Designing a nanobody against a DUF4286 protein

The target is a DUF4286 domain-containing protein from Bacteroidota: MIIYNVTVNVDNDIAEDWVQWMKTKHIPDVMNTGKFEDFKFCKILTAQQDETGQTFAIQYFCKDLDTLNDYQQNDAPALQQEHTERYGNKAAAFRTLLEEV

The starting nanobody, numbered sequentially rather than by an antibody scheme: QVQLVESGGGLVQAGGSLRLSCAASGFTVSDYAMGWYRQAPGKQRELVAAIVRKDFTFYGDSVKGRFTISRGNAKNTVYLQMNSLSVEDTAVYYCARGRPGRSVGDGEEDYEYWGQGTQVTVSS

Predicted complex (target, then binder):
């Protein structure tokens, strides 16, 4: 099982809106691509030194790398652009690719 | 024209420290995600550290707690402070700039401009 992990820090003034939007729009849209088996959406409790805002992790579970590559090539650009257009500089994201051991 | 020039590499004894610099021209470093990658002989290039918007930092597991990435506003430069070096840290270190308008990850495909690299050699 491949885990597509997205770490997102959001400004405090948009955090409630962002969480609601993630739950009701963005995560459903990602799941509706049919490329992922499940997801976890969590708040990260440990902060970086001098961190502002709130940090979250969204983990999408994928069968294999070929399926994830298809998602990244064909689905992800539009979905990431929608996020960027809505939140701009108020959110910062970092993607990590994990494999279950 | 976008250019990234690494410096500060060299030979160092195990347990020692080095500070790498990545001088940037043609853009402002604070406007982009910036990363340090390394490639040891016979190995694939791997993420060492990244600094993204809002100055959040991310590190590869093998360097976490020992290396620190930062930006210097006045010099338009990205730094990598490397402490507690070991022979496994011997590699060519590359500075990279992330693609505009998108987040970066631990994959090379998220970066569009690369420096020439600087050699770090750690002797035991």
């Amino acid at each position: 099982m491949i885990i597509y992990n997205v770490t997102v820090n959001v400004d405090n003034d948009i955090a409630e809106d962002w969480v609601q939007w993630m739950k009701t729009k963005h995560i459903p849209d990602v799941m509706n691509t049919g490329k992922f088996e499940d997801f976890k959406f969590c708040k990260i409790l440990t902060a970086q030194q001098d961190e502002t805002g709130q940090t979250f992790a969204i983990q999408y579970f994928c069968k294999d790398l070929d399926t994830l590559n298809d998602y990244q090539q064909n689905d992800a650009p539009a979905l990431q652009q929608e996020h960027t257009e809505r939140y701009g500089n108020k959110a910062a994201a970092f993607r990590t690719l994990l494999e279950e051991v | 024209q976008v250019q990234l020039v690494e410096s500060g590499g060299g030979l160092v004894q195990a347990g020692g420290s080095l500070r790498l610099s990545c001088a940037a021209s043609g853009f402002t470093v604070s406007d982009y995600a910036m990363g340090w990658y390394r490639q040891a002989p016979g190995k694939q290039r791997e993420l060492v550290a990244a600094i993204v918007r809002k100055d959040f930092t991310f590190y590869g597991d093998s360097v976490k707690g020992r290396f620190t990435i930062s930006r210097g506003n006045a010099k338009n430069t990205v730094y990598l402070q490397m402490n507690s070096l070991s022979v496994e840290d011997t590699a060519v270190y590359y500075c990279a700039r992330g693609r505009p308008g998108r987040s970066v990850g631990d994959g090379e495909e998220d970066y569009e401009y690369w420096g020439q690299g600087t050699q770090v050699t750690v002797s035991s």

Every structure and binding effect described here is computed, and none is measured.

1. The first round makes the mutation S103G in the binder's CDR3, where the serine rests against target A93 and hydrogen bonds with target R95. Does the variant gain or lose affinity? It is predicted to lose affinity, so the starting design remains the reference, the best design so far. No reliable pose emerges. Glycine removes the side chain and loosens the backbone, and either effect could be responsible.

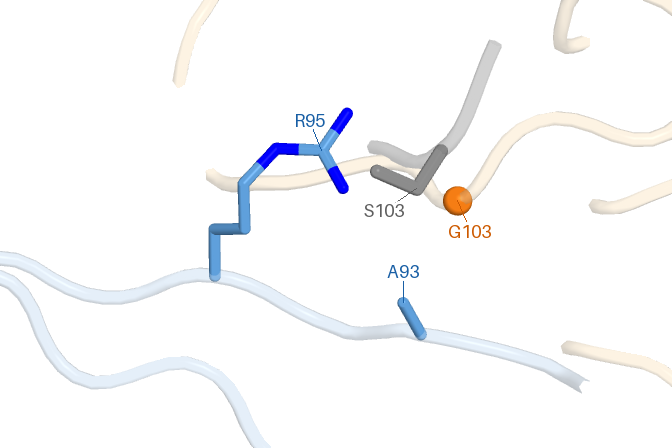
S103G beside target A93 and R95, with the old side chain in gray, the new residue in orange and the target's residues in blue. Dashes in these pictures mark polar contacts in a single prediction; the text goes by what most predictions agree on, which may be fewer bonds.

2. Binder R53 in CDR2 lies against target N89, while R102 in CDR3 sits near target R95, another positive charge. What is the net effect of R53G/R102Q? A predicted gain in binding, and this variant becomes the reference. The pose shifts: G53 only grazes target A92, Q102 meets target N89 and A92, and both Q102 and binder V104 form backbone hydrogen bonds with target A93. Some contacts go, including the salt bridge from binder K54 to target D11. Relief of charge repulsion is a plausible cause, though neither mutation is tested alone.

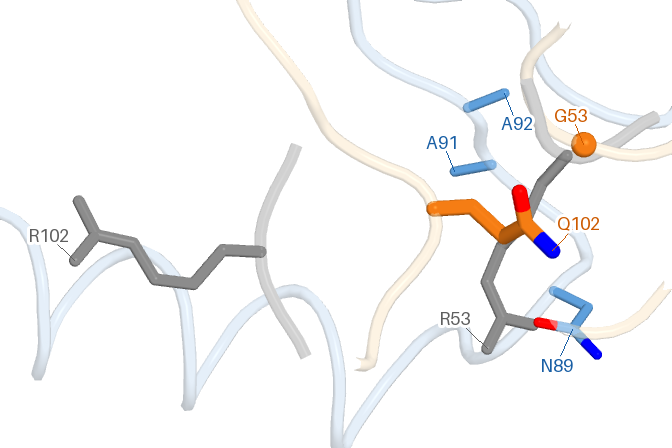
R53G/R102Q with target N89, A91 and A92, the old binder overlaid on the new pose.

3. Binder A50 in CDR2 just brushes target F94, and G101 in CDR3 just brushes target T84. What is A50L/G101P likely to do to binding? The prediction is that it diminishes it, and the reference stands. The variant cannot be placed with confidence. Leucine may crowd the interface, or proline may force an awkward bend in the loop.

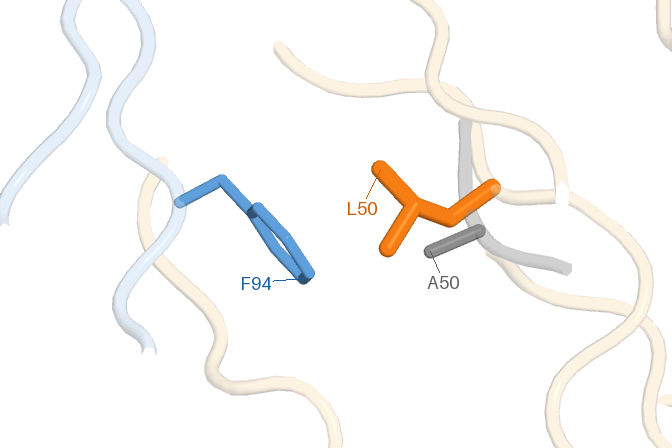
A50L next to target F94.

4. F58M replaces a CDR2 ring that lies against target T7 and F94. Is this variant worse at binding than the reference? No, the two are predicted to be comparable, and the reference is unchanged. M58 keeps the contact with target F94 but not T7, and binder Q102 slips off target A92. A flexible hydrophobic chain seems an adequate substitute for the ring.

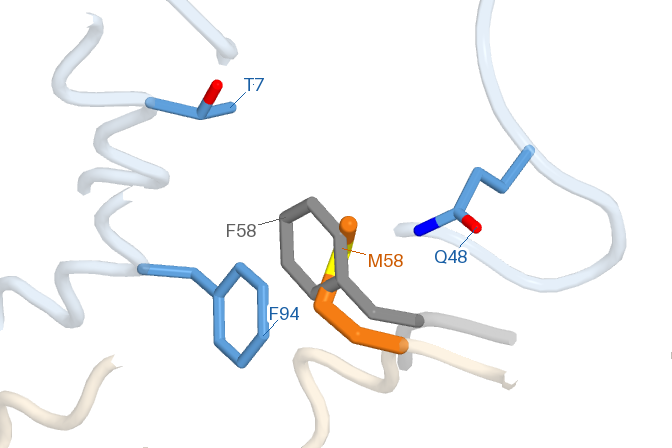
F58M with target T7, Q48 and F94.

5. Binder Q102 touches target N89 and A92 and pairs its backbone with target A93. Does binding rise after Q102K? No, predicted binding falls, so glutamine stays. K102 finds no lasting contact, and binder V104 loses its backbone bond to target A93, although binder S103 gains contacts. Lysine probably restores the repulsion with target R95 suspected for the original arginine.

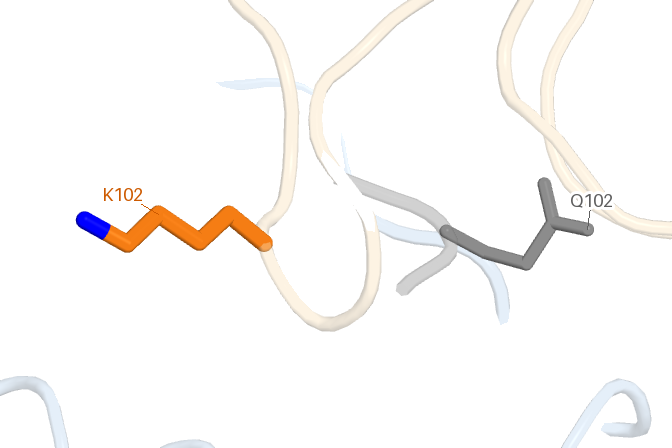
Q102K, the old binder overlaid on the new pose, with no target residue near enough to draw.

6. D110E lengthens a CDR3 side chain that forms a salt bridge with target R95. Is affinity gained or lost? Neither: computed affinity is about the same, and the reference holds. E110 keeps the bridge, presumably because it keeps the charge. Elsewhere, binder K54 regains target D11 and binder D106 reaches target T96, while binder Q102 leaves target A92.

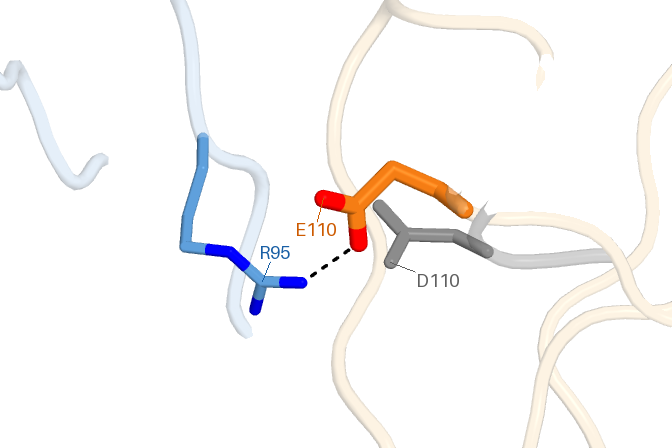
D110E beside target R95.

7. In the binder's CDR2, K54 makes only glancing contact with target T52, and F58 leans on target T7 and F94. What is the net effect of K54N/F58E? A large predicted loss in binding, with no dependable pose, and the pair is dropped. Putting a carboxylate against the nonpolar ring of target F94 is probably costly, since it must shed water without gaining a partner. Losing the lysine may contribute too.

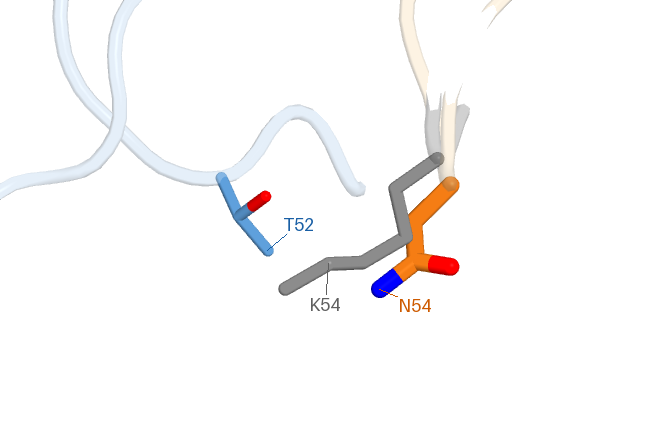
K54N near target T52, the variant overlaid on the earlier design's pose.

8. Binder D106 in CDR3 touches target F94 and shares a backbone hydrogen bond with target R95. What is D106L likely to do to binding? Little or nothing, by prediction, so the reference keeps aspartate. L106 lies against target F94 and T96, but the backbone bond is gone, as is binder Q102's contact with target A92. Added nonpolar contact may offset those losses.

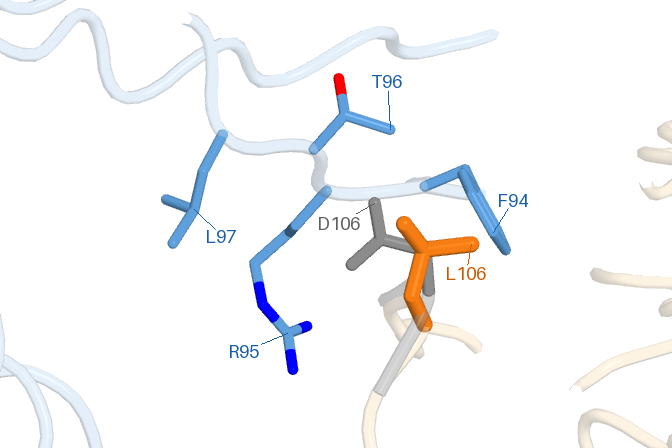
D106L with target F94, R95, T96 and L97.

9. V104L/D106L repeats that mutation and also enlarges binder V104, which pairs its backbone with target A93 and R95 and sits against target F94. Is this variant worse at binding than the reference? Yes, it is predicted to be far worse, and it is discarded. No trustworthy pose is found. Because D106L alone is tolerated, suspicion falls on V104L or on the combination. Valine's compact, branched side chain favors an extended backbone and may fit where leucine cannot.

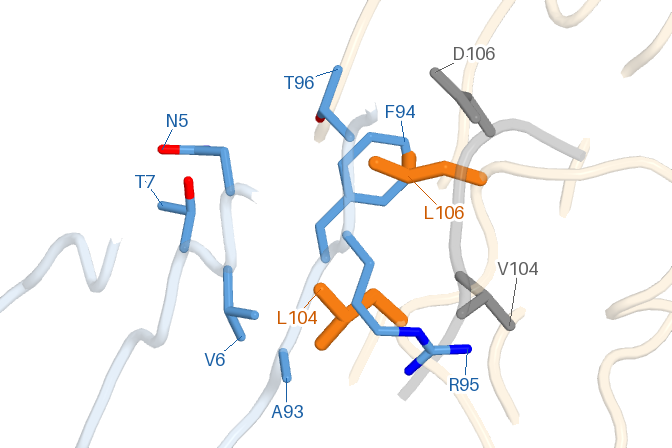
V104L/D106L overlaid on the earlier design's pose, with target residues including T7, A93, F94 and R95.

10. Binder P100 in CDR3 has no persistent contact with the target. Does binding rise after P100D? Yes, predicted binding rises, and this becomes the reference. D100 has no persistent contact either, so direct interactions do not explain the gain. Binder A50 now meets target F94 and binder D106 meets target T96, while binder Q102 leaves target A92, suggesting that the loop settles differently.

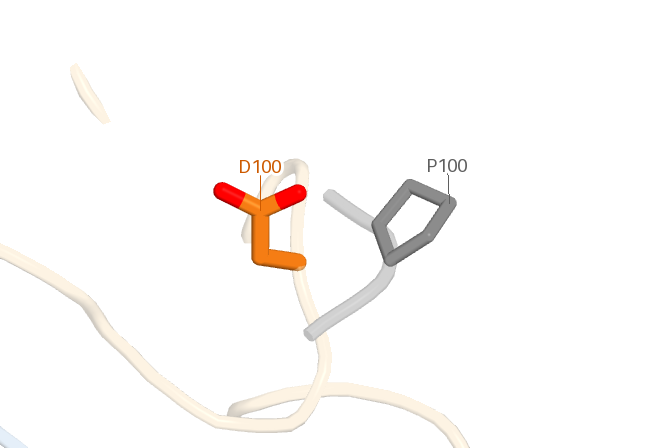
P100D, with no target residue near enough to draw.

11. Binder F58 rests on target F94, and binder Q102 now touches target G88 and N89 while pairing with the backbone of A93. Does F58L/Q102H gain or lose affinity? Neither, in the prediction, and the reference is retained. L58 still meets target F94. H102 keeps glutamine's contacts and adds target T84 and a hydrogen bond to the backbone of target G88, while CDR2 trades some contacts for others. Extra contacts at one position need not improve the whole interface.

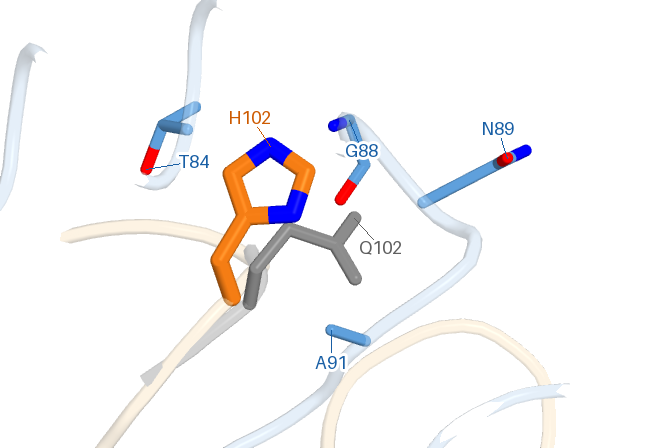
Q102H with target T84, G88, N89 and A91.

12. Binder Y59 in CDR2 skims target Q48, and binder D106 contacts target F94 and T96 and the backbone of R95. What is the net effect of Y59R/D106I? A predicted loss in binding, so neither is kept. R59 only skims target Q48 and Q49, and I106 preserves the aspartate's contacts. The contacts leave this loss unexplained.

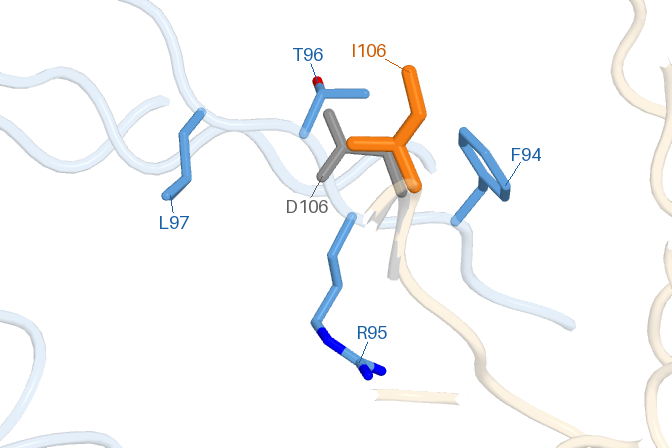
D106I with target F94, R95, T96 and L97.

13. D110E returns, now on the reference carrying P100D, where binder D110 still pairs with target R95. What is it likely to do to binding? Essentially nothing is predicted to change, and the reference stays. The salt bridge persists, and binder S103 gains contact with target A93. Either acid appears able to reach the arginine.

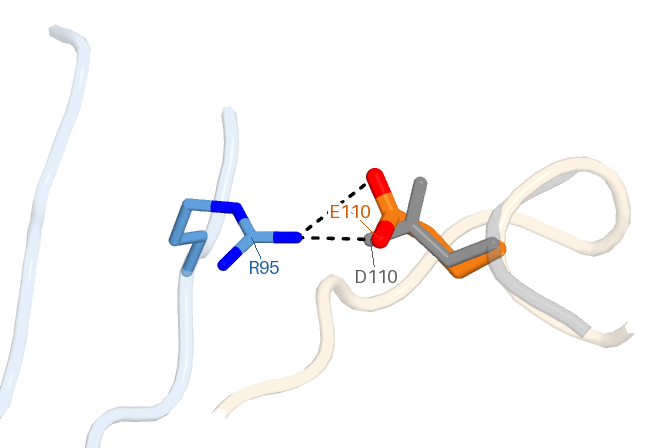
D110E next to target R95.

14. D110W puts a large aromatic side chain in place of that same salt-bridging aspartate. Is the variant worse at binding than the reference? Yes, it is computed to be worse and is set aside. W110 lies against target R95, and binder S103 again touches target A93, but the salt bridge is lost. Contact with the ring apparently cannot replace an opposite charge.

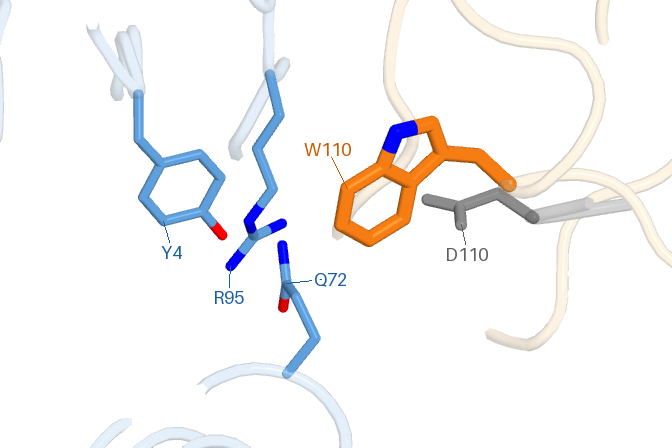
D110W with target Y4, Q72 and R95.

15. F58M/D110E alters both the binder ring that rests on target F94 and the acid that pairs with target R95. Does binding rise? Yes, it rises in the prediction, and the variant becomes the reference. Both interactions survive, and binder S103 touches target A93, as it does with D110E alone. Each mutation is about neutral singly, though F58M is only tried that way on an earlier reference. Small benefits may add up, but the contacts do not show how.

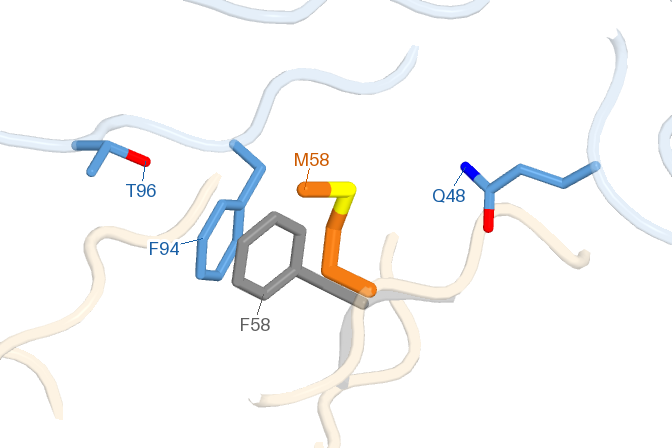
F58M with target Q48, F94 and T96.

16. Binder F56 in CDR2 nestles among target T7, N9, T55 and A92, while binder Y59 hardly reaches target Q48. Does F56Y/Y59R gain or lose affinity? It loses predicted affinity, and the reference stands. Y56 keeps only target N9 and T55, R59 has no stable contact, and binder K54 picks up target N89. The added hydroxyl may unseat the ring, but Y59R also appears in the loss in round 12, so the blame cannot be assigned.

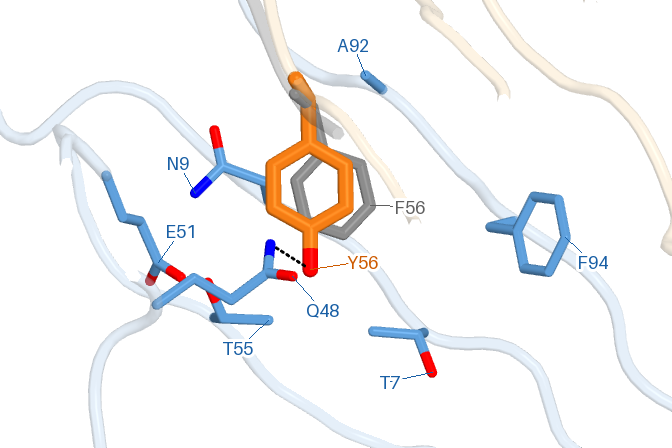
F56Y among target residues including T7, N9, T55 and A92.

The best design overall comes from round 15 and carries R53G/F58M/P100D/R102Q/D110E. It is predicted to bind far better than the starting nanobody, with moderate confidence in the modelled interface.

Its sequence: QVQLVESGGGLVQAGGSLRLSCAASGFTVSDYAMGWYRQAPGKQRELVAAIVGKDFTMYGDSVKGRFTISRGNAKNTVYLQMNSLSVEDTAVYYCARGRDGQSVGDGEEEYEYWGQGTQVTVSS

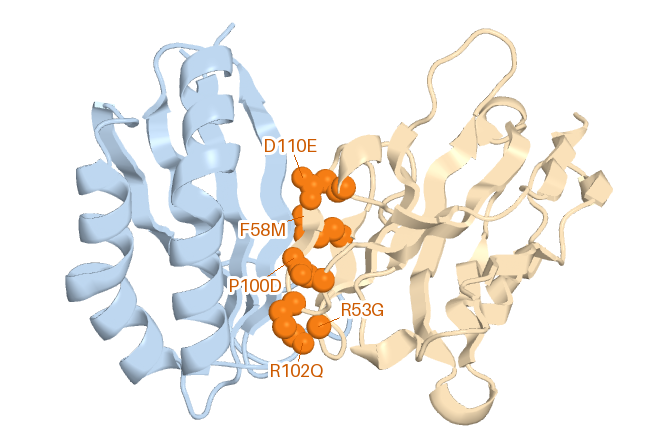
The whole final complex, with the target in pale blue, the binder in pale orange and the side chains that differ from the start as orange spheres.

The predictions favor a binder whose CDR3 runs along the target strand from A93 to R95, forming backbone hydrogen bonds through binder positions 102, 104 and 106. They favor an uncharged polar residue such as glutamine at 102, serine over glycine at 103, valine at 104, and an acid at 110 to meet target R95. Binder position 106 tolerates leucine as well as aspartate, and position 100 does better with aspartate than proline, probably indirectly.

Around target F94, the predictions favor a nonpolar surface, supplied by binder L47, A50, M58 and V104. Nearby, binder F56 covers target T7, N9, T55 and A92, and binder K54 pairs with target D11. The clearest things to avoid are a positive charge at binder position 102, glycine at 103 and an aromatic in place of the acid at 110. A charge at 58, leucine at 50 or 104, tyrosine at 56, arginine at 59 and proline at 101 also look unfavorable, though that evidence comes only from paired mutations.